Researcher: How does a small helical binder grip a sheet where aromatic and aliphatic side chains lie among polar and charged ones? It has to cover the greasy surface without leaving polar groups buried and unpaired. The target is a membrane-binding protein from Bacteroidales, possibly just one domain of it, and the binder has 65 residues in two helices.

Target sequence: MRVKSRLLCLIILLLGSISKIEAQKTLTKEELNDSTYTCRLDGVYVLMDKTRRTILSFKNGKKHGQWITFDKDLSFWVETFENGKRQGLFSSSTIYGGVFGYYDNDQKEGYWCEVEEGRGEEGNYHKGQRTGIWKCYNYSEERLWTGSYKRGLKDGVWICHESNHPEHILVKEIFRMGVLESSVTFED

Starting binder: SPFKKEEVERMKLELEENLAEVEDEMRRNKTPGYQKAWGEYRDWLKGLIASLEELIEAIEEEEAQ

The two are predicted to dock like this:
């Protein structure tokens, strides 16, 4: 829902930026890191840093909107800001893996998925802490752990099975607020 | 123009490759919660790609003058 509105705003900014790009300023890395300079910024800018290009915005001297970075190695990053704080979509993609998720006032909130070479994790955050059901993949061993977090701590039953055979349980662990209370390994 | 066509085309290509992986992942996992979250991300990628297509067309029009 908010994605459609922000996407429309991004399209309008890109189209407006084509006609206004010659009037828009390119930023250097030094300027971006200088708070006495950035405190005056408002509008859309392009940061050029070696092979990286970042389309970014400020509103009343604070980071605003989606900051989208591209690099030569098929990498991209996006951070979404509102009043200088991360708010909304975060995503990154590299040859080693990818991430997407959401922030609320600089804290991870809602669904997150992170895949790094050989491993992956997905589940929900609430106020920066893992909560509810999580899935943790080990792709090299073809194993999947599923269990729950409560306020950032493992709690309850955690089940490991072969990724392609969820009926074949390999390990069962029971946690109580982050403390492993039991572990059973199954054969076959 | 401060944007070079080749740079924008490279940006678009990177997003298209990411979109292809997202769509492939969604084909493999049909869990509704998974479909919703990845579907929103997929739709965001499609919108950004469309915006870059419009930018490329505008650059081509400028270069043709």
């Amino acid at each position: 829902m908010r994605v459609k509105s922000r996407l429309l705003c991004l399209i309008i900014l890109l189209l407006g930026s084509i006609s206004k790009i010659e009037a828009q300023k390119t930023l250097t890395k030094e300027e971006l890191n200088d708070s006495t300079y950035t405190c005056r910024l408002d509008g859309v800018y392009v940061l050029m840093d070696k092979t990286r290009r970042t389309i970014l915005s400020f509103k009343n001297g604070k980071k605003h909107g989606q900051w989208i970075t591209f690099d030569k190695d098929l990498s991209f990053w996006v951070e979404t800001f509102e009043n200088g704080k991360r708010q909304g979509l975060f995503s990154s993609s590299t040859i080693y893996g990818g991430v997407f998720g959401y922030y609320d006032n600089d804290q991870k909130e809602g669904y997150w998925c992170e895949v790094e070479e050989g491993r992956g994790e997905e589940g929900n955050y609430h106020k920066g802490q893992r909560t509810g059901i999580w899935k943790c993949y080990n792709y090299s061993e073809e194993r999947l752990w599923t269990g729950s977090y409560k306020r950032g701590l493992k709690d309850g039953v955690w089940i490991c099975h072969e990724s392609n055979h969820p009926e074949h349980i390999l390990v069962k662990e029971i946690f109580r607020m982050g403390v492993l209370e039991s572990s059973v390994t199954f054969e076959d | 123009s401060p944007f070079k066509k080749e740079e924008v085309e490279r940006m678009k290509l990177e997003l298209e490759e990411n979109l292809a992986e997202v769509e492939d992942e969604m084909r493999r996992n049909k869990t509704p919660g998974y479909q919703k979250a990845w579907g929103e991300y997929r739709d965001w990628l499609k919108g950004l790609i469309a915006s870059l297509e419009e930018l490329i067309e505008a650059i081509e029009e400028e270069e043709a003058q």

Modeller: Every structure and outcome here is predicted, and none is measured. Each step alters the best design so far, which we call the template.

Researcher: What does p.Trp38Arg do, in helix 2?

Modeller: Predicted affinity is lower, so the starting binder remains the template. Its Trp38 lies against the target's Phe100, Tyr111 and Cys113 and hydrogen-bonds to Tyr111. With arginine, the binder cannot be placed reliably, which suggests that it relies on the indole in this sequence context.

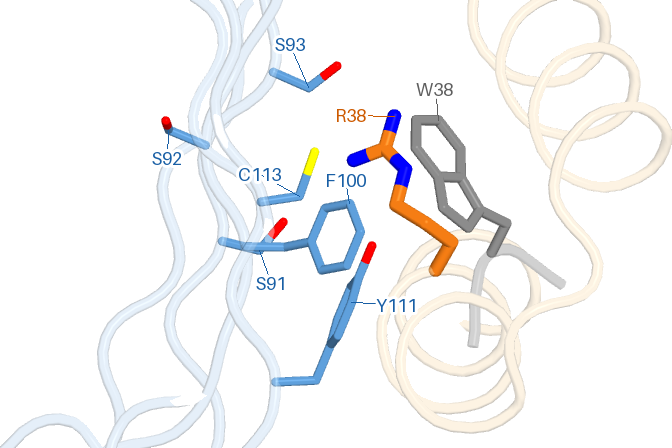
The p.Trp38Arg site, with the old side chain gray, the new one orange, and target residues including Phe100, Tyr111 and Cys113 blue. Dashes in these pictures mark polar contacts in a single prediction; the text goes by what most predictions agree on, which may be fewer bonds.

Researcher: What about p.Leu15Val with p.Glu21Gln, both in helix 1?

Modeller: Predicted affinity is much higher, and this becomes the template. Valine touches the target's Phe70 and Phe76, as leucine does, while position 21 has no steady partner either way. Elsewhere, binder Thr31 gains a hydrogen bond to target Lys135, binder Tyr34 meets target Tyr111, and binder Pro2 leaves target Ile21. A smaller side chain or the loss of a negative charge may help the helices settle, but neither substitution can be credited alone.

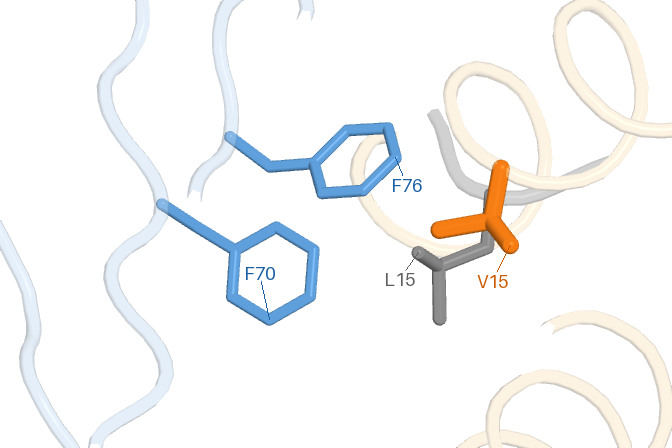
The p.Leu15Val substitution beside target Phe70 and Phe76.

Researcher: And p.Asn18Val, on the same helix?

Modeller: Predicted affinity is essentially unchanged, and the template stays. Binder Asn18 touches target Phe76 and hydrogen-bonds to target Ser93. Valine keeps the ring contact but cannot form that bond, and binder Thr31 now rests against target Lys135. The bond may be worth little, or nonpolar contact may offset its loss.

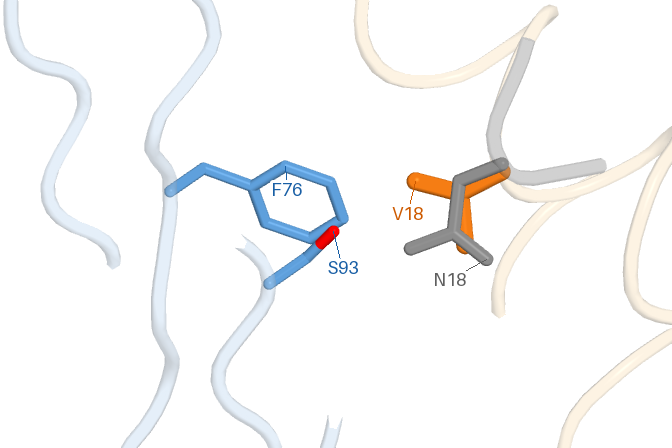
The p.Asn18Val substitution with target Phe76 and Ser93.

Researcher: How do p.Thr31Trp, in the connecting loop, and p.Glu62His, late in helix 2, fare?

Modeller: The pair is computed to be unfavorable and is dropped. Tryptophan leans on target Lys135 without threonine's hydrogen bond, and histidine only grazes target Ile18, where glutamate has no steady partner. Target Arg53 also loses its salt bridge to binder Glu7 and its contact with binder Met11. The added bulk apparently fails to repay these losses.

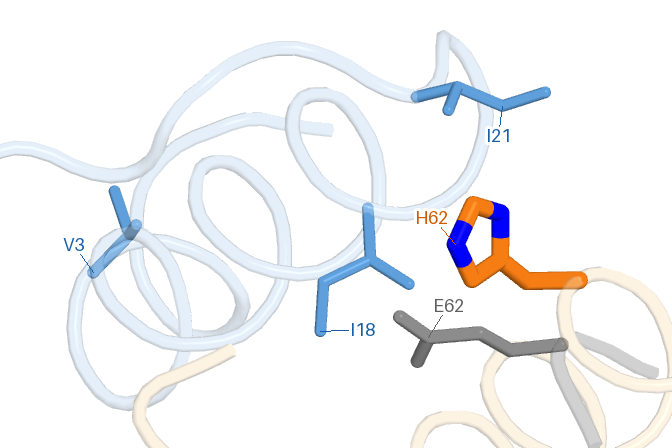
The p.Glu62His substitution with target Val3, Ile18 and Ile21.

Researcher: What happens with p.Met11Ile, p.Leu45Asp and p.Glu62Ile together?

Modeller: They are predicted to destabilize the complex greatly, so the template stands. Its Met11, in helix 1, touches the target's Arg53 and Phe70, its Leu45, in helix 2, touches target Phe76, and its Glu62 is free. The variant has no dependable bound arrangement. A carboxylate against a phenyl ring is a plausible cause, since burying charge is costly, but this step does not isolate it.

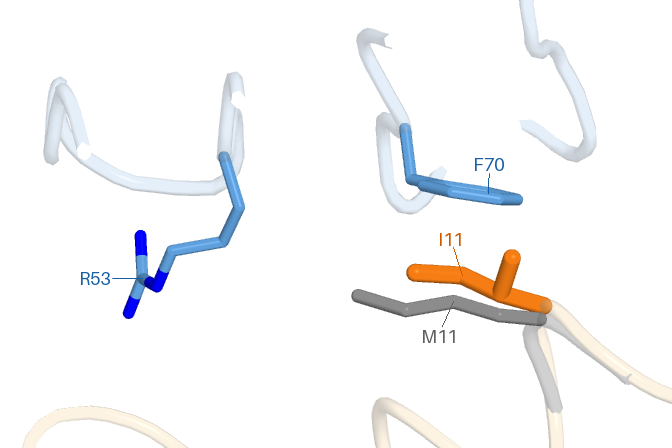
The p.Met11Ile substitution near target Arg53 and Phe70, with the variant laid onto the template's pose.

Researcher: What does p.Tyr41Gln do by itself, in helix 2?

Modeller: Predicted affinity is far lower, and tyrosine stays. Binder Tyr41 lies against the target's Leu89, Ser91 and Phe100 and hydrogen-bonds to Ser91. Glutamine can form hydrogen bonds too, yet no convincing complex emerges. The site seems to need a broad ring, a hydroxyl held at that reach, or both.

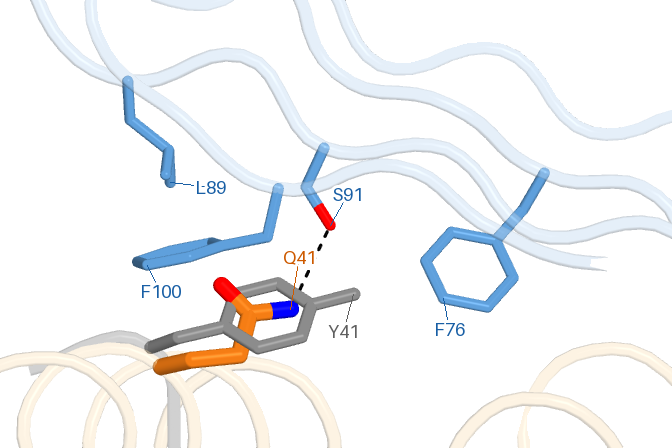
The p.Tyr41Gln substitution among target Phe76, Leu89, Ser91 and Phe100.

Researcher: And p.Tyr41Leu, combined with p.Thr31Tyr?

Modeller: That is computed to be strongly unfavorable and is not kept. The binder's placement becomes uncertain, so no new contacts can be described. Leucine is greasy but lacks Tyr41's ring and hydroxyl, suggesting that hydrophobicity alone is insufficient. Replacing binder Thr31, which hydrogen-bonds to target Lys135, may also contribute.

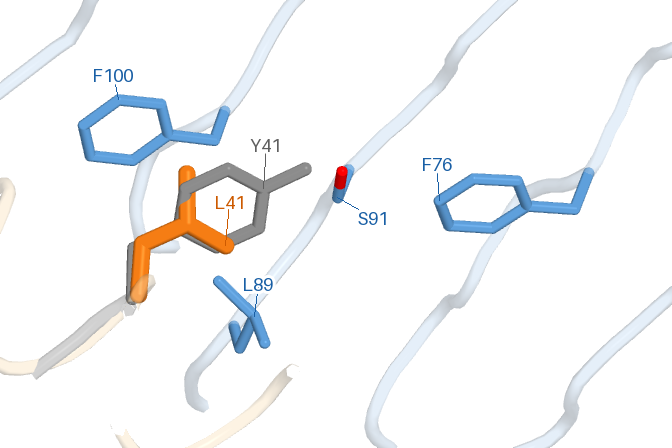
The p.Tyr41Leu substitution, overlaid on the template's pose, with target Phe76, Leu89, Ser91 and Phe100.

Researcher: What comes of p.Leu13Lys in helix 1 with p.Tyr34Pro and p.Trp38Arg in helix 2?

Modeller: Predicted affinity is lower, leaving the template as it is. Position 13 has no steady contact in either form. Binder Tyr34 touches the target's Tyr111, Glu122 and Gly123 and hydrogen-bonds to its Ile133 backbone, whereas proline keeps only Tyr111. Binder Arg38 still hydrogen-bonds to target Tyr111 and adds a salt bridge to Glu122, but lacks tryptophan's nonpolar contacts. The binder shifts, and its Thr31 loses the bond to target Lys135. The new charge pair seems too little compensation here.

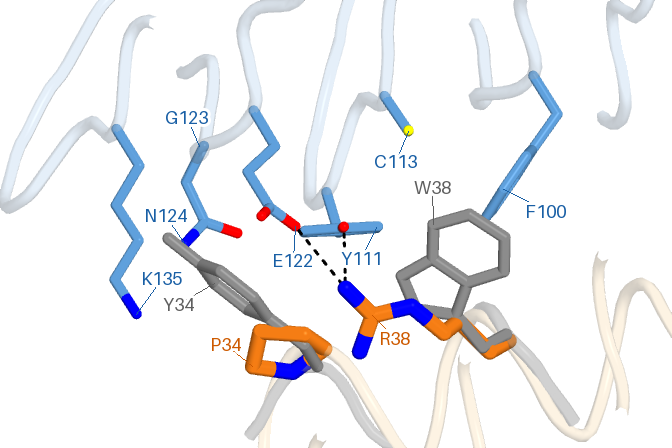
The p.Tyr34Pro and p.Trp38Arg substitutions with target residues including Phe100, Tyr111, Glu122 and Lys135.

Researcher: What about p.Glu61Gln, near the end of helix 2?

Modeller: It is computed to be about neutral and is not carried forward. Neither side chain steadily engages the target, which may be why the charge matters little. Binder Tyr34 picks up a contact with target Lys135, to no evident benefit.

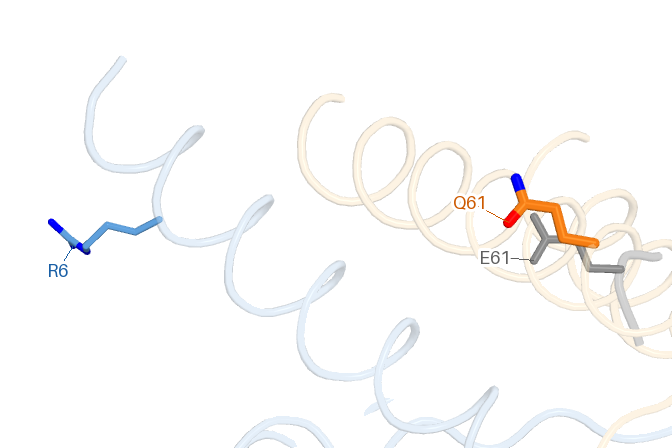
The p.Glu61Gln substitution with target Arg6.

Researcher: And p.Glu14Ala, in helix 1?

Modeller: It is predicted to stabilize the complex and joins the template. Both residues touch target Leu74, but with alanine the binder shifts: its Leu13, Asn18 and Tyr34 settle against the target's Leu74, Ser93 and Lys135, respectively, while its Pro2 leaves target Val46. Alanine favors a helix and removes a charge beside a greasy side chain, and either effect could explain the gain.

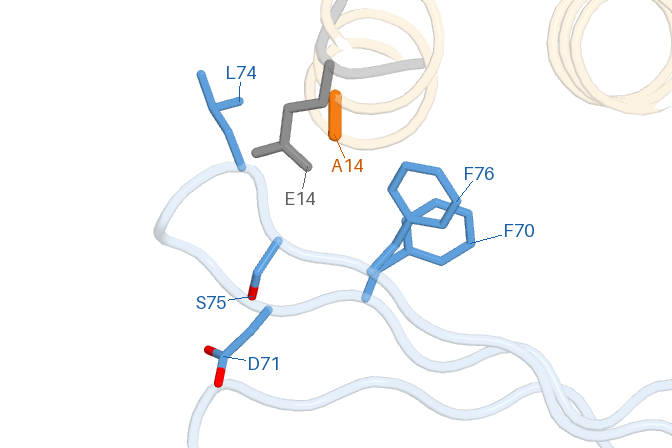
The p.Glu14Ala substitution with target residues including Phe70, Leu74 and Phe76.

Researcher: How about p.Phe3Glu, in the opening loop, with p.Trp44Tyr, in helix 2?

Modeller: Together they lower predicted affinity, so neither is kept. Binder Phe3 covers the target's Val46, Arg53 and Ile55, whereas glutamate finds no lasting partner, even in that arginine. Tyrosine at 44 preserves the hydrogen bond to target Gln66 and contact with Gln66, Val78 and Leu89, but loses target Ile11. The binder moves, separating its Tyr34 from target Lys135 and breaking the bond from its Trp38 to target Glu122. Reduced nonpolar coverage is a likely cause.

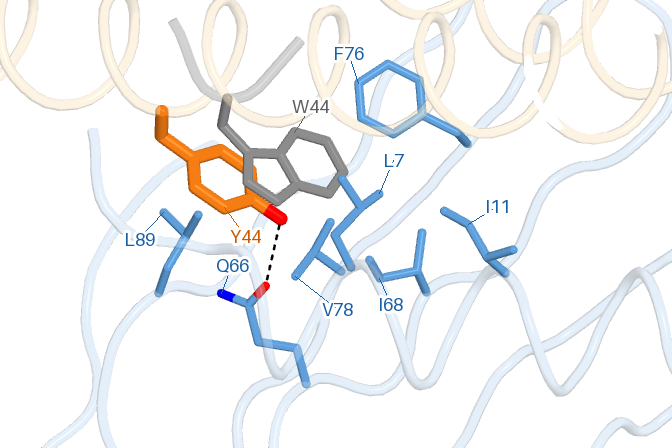
The p.Trp44Tyr substitution with target residues including Ile11, Gln66, Val78 and Leu89.

Researcher: What does p.Trp38Arg do alone on the present template?

Modeller: It is computed to be unfavorable, and the template keeps tryptophan. Here the indole touches the target's Phe100, Tyr111 and Cys113 and hydrogen-bonds to Tyr111 and Glu122; arginine retains only Phe100. The binder shifts, pulling its Tyr34 off target Glu122 and Gly123. Binder Ala37 and Trp44 reach target Phe100 and Ile68, respectively, and binder Glu40 hydrogen-bonds to target Tyr102, but these gains apparently fall short.

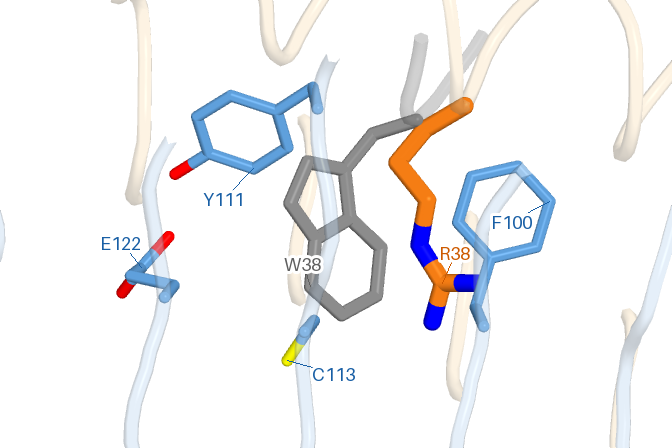
The p.Trp38Arg substitution with target Phe100, Tyr111, Cys113 and Glu122.

Researcher: And the combination of p.Ala14Leu, p.Val15Trp and p.Tyr41Leu?

Modeller: Predicted affinity is much lower, and the template is retained. No trustworthy arrangement emerges. Larger residues at 14 and 15 could crowd the target's Leu74, Phe70 and Phe76, which alanine and valine already touch. Leucine at 41 also cannot hydrogen-bond to target Ser91, so the result fits the other Tyr41 replacements without proving any crowding.

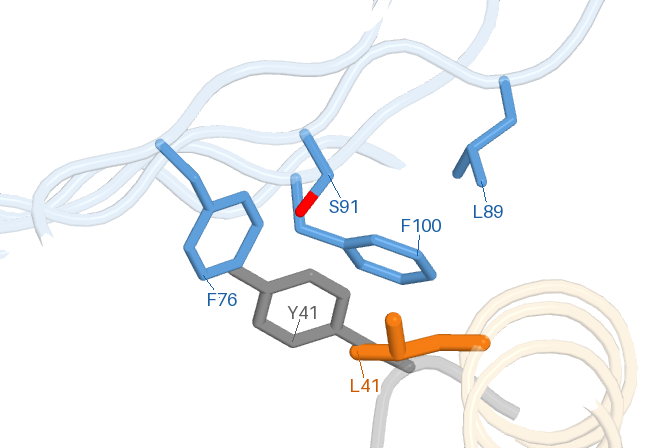
The p.Tyr41Leu substitution among target Phe76, Leu89, Ser91 and Phe100.

Researcher: What about p.Glu17Ile in helix 1, with p.Tyr34Gly and p.Trp38Arg?

Modeller: This set is computed to be favorable and becomes the template. Isoleucine reaches target Ile95, where glutamate has no steady contact, and binder Gln21 now hydrogen-bonds to the backbone of target Thr94 and Ile95. Glycine gives up tyrosine's contacts with the target's Glu122, Gly123, Ile133 and Lys135, but its backbone hydrogen-bonds to target Tyr111. Binder Arg38 lies against target Phe100 and forms a salt bridge with Glu122, while binder Thr31 loses its bond to target Lys135.

Since arginine alone lowers predicted affinity, context evidently matters. The new grip around target Ile95 may outweigh a cost at 38, or glycine may give arginine room; this step cannot separate the two.

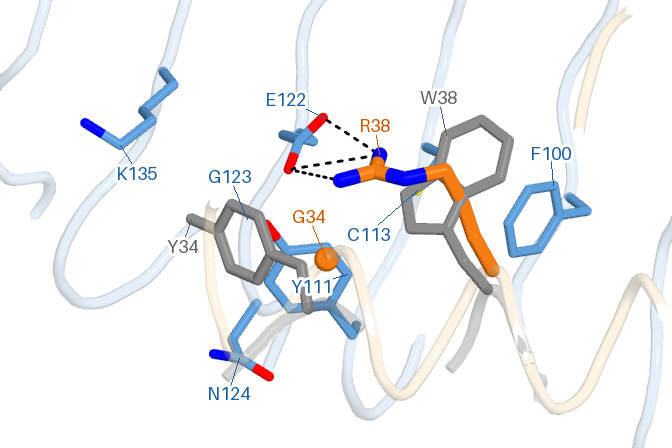
The p.Tyr34Gly and p.Trp38Arg substitutions with target residues including Phe100, Tyr111, Glu122 and Lys135.

Researcher: How do p.Met11Arg and p.Leu13Phe in helix 1 fare with p.Glu40Asp in helix 2?

Modeller: They are predicted to destabilize the complex severely and are set aside. Arginine keeps methionine's contacts with target Arg53 and Phe70, but brings a positive charge close to Arg53. Position 13 still touches target Leu74, and position 40 still just brushes target Tyr102. The binder shifts: its Phe3 and Glu7 lose target Arg53, and its Ile17 leaves target Ile95. Charge repulsion is a plausible cause, though it is not isolated.

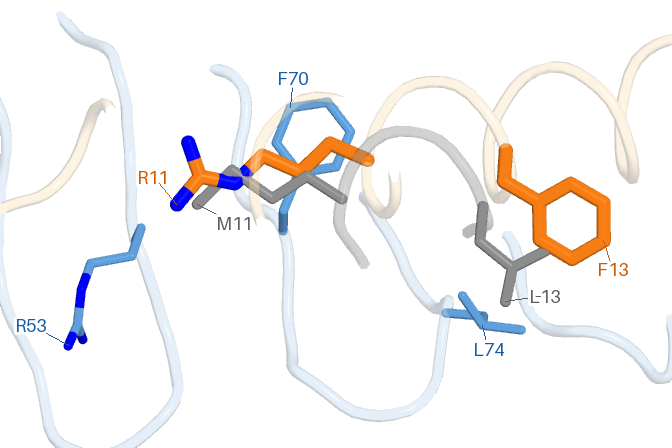
The p.Met11Arg and p.Leu13Phe substitutions with target Arg53, Phe70 and Leu74.

Researcher: Which design ranks highest overall?

Modeller: The one carrying p.Glu14Ala, p.Leu15Val, p.Glu17Ile, p.Glu21Gln, p.Tyr34Gly and p.Trp38Arg. Its predicted affinity is far higher than the starting binder's, and its interface is modelled with confidence.

Its sequence: SPFKKEEVERMKLAVEINLAQVEDEMRRNKTPGGQKARGEYRDWLKGLIASLEELIEAIEEEEAQ

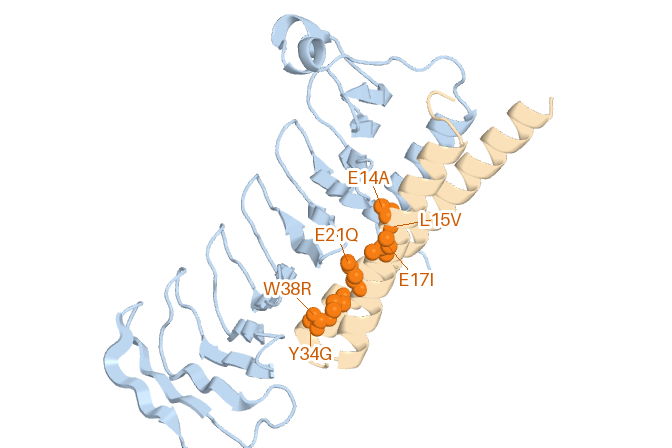
The whole final complex, with the target pale blue, the binder pale orange, and side chains that differ from the start as orange spheres.

Researcher: So what does this target want from a binder?

Modeller: The predictions favor a nonpolar face with well-matched polar groups. On helix 1, that means Met11 and compact residues at 14 and 15 against the target's Phe70, Leu74 and Phe76, with either asparagine or valine at 18. Binder Ile17 and Gln21 engage the region around target Ile95, though neither is assessed alone. Near target Arg53, the favored design has greasy Phe3 and acidic Glu7.

On helix 2, the predictions favor Tyr41, with its ring by target Leu89 and Phe100 and a hydrogen bond to Ser91. They also favor Trp44 over target Gln66, Val78 and Leu89, and nonpolar Leu45 by target Phe76. Position 38 prefers tryptophan in single comparisons, and arginine comes out ahead only alongside binder Ile17 and Gly34.

They argue against replacing binder Tyr41 and, less directly because those substitutions come in groups, against a positive charge at 11, an acid at 3 or 45, and bulky residues at 14 and 15.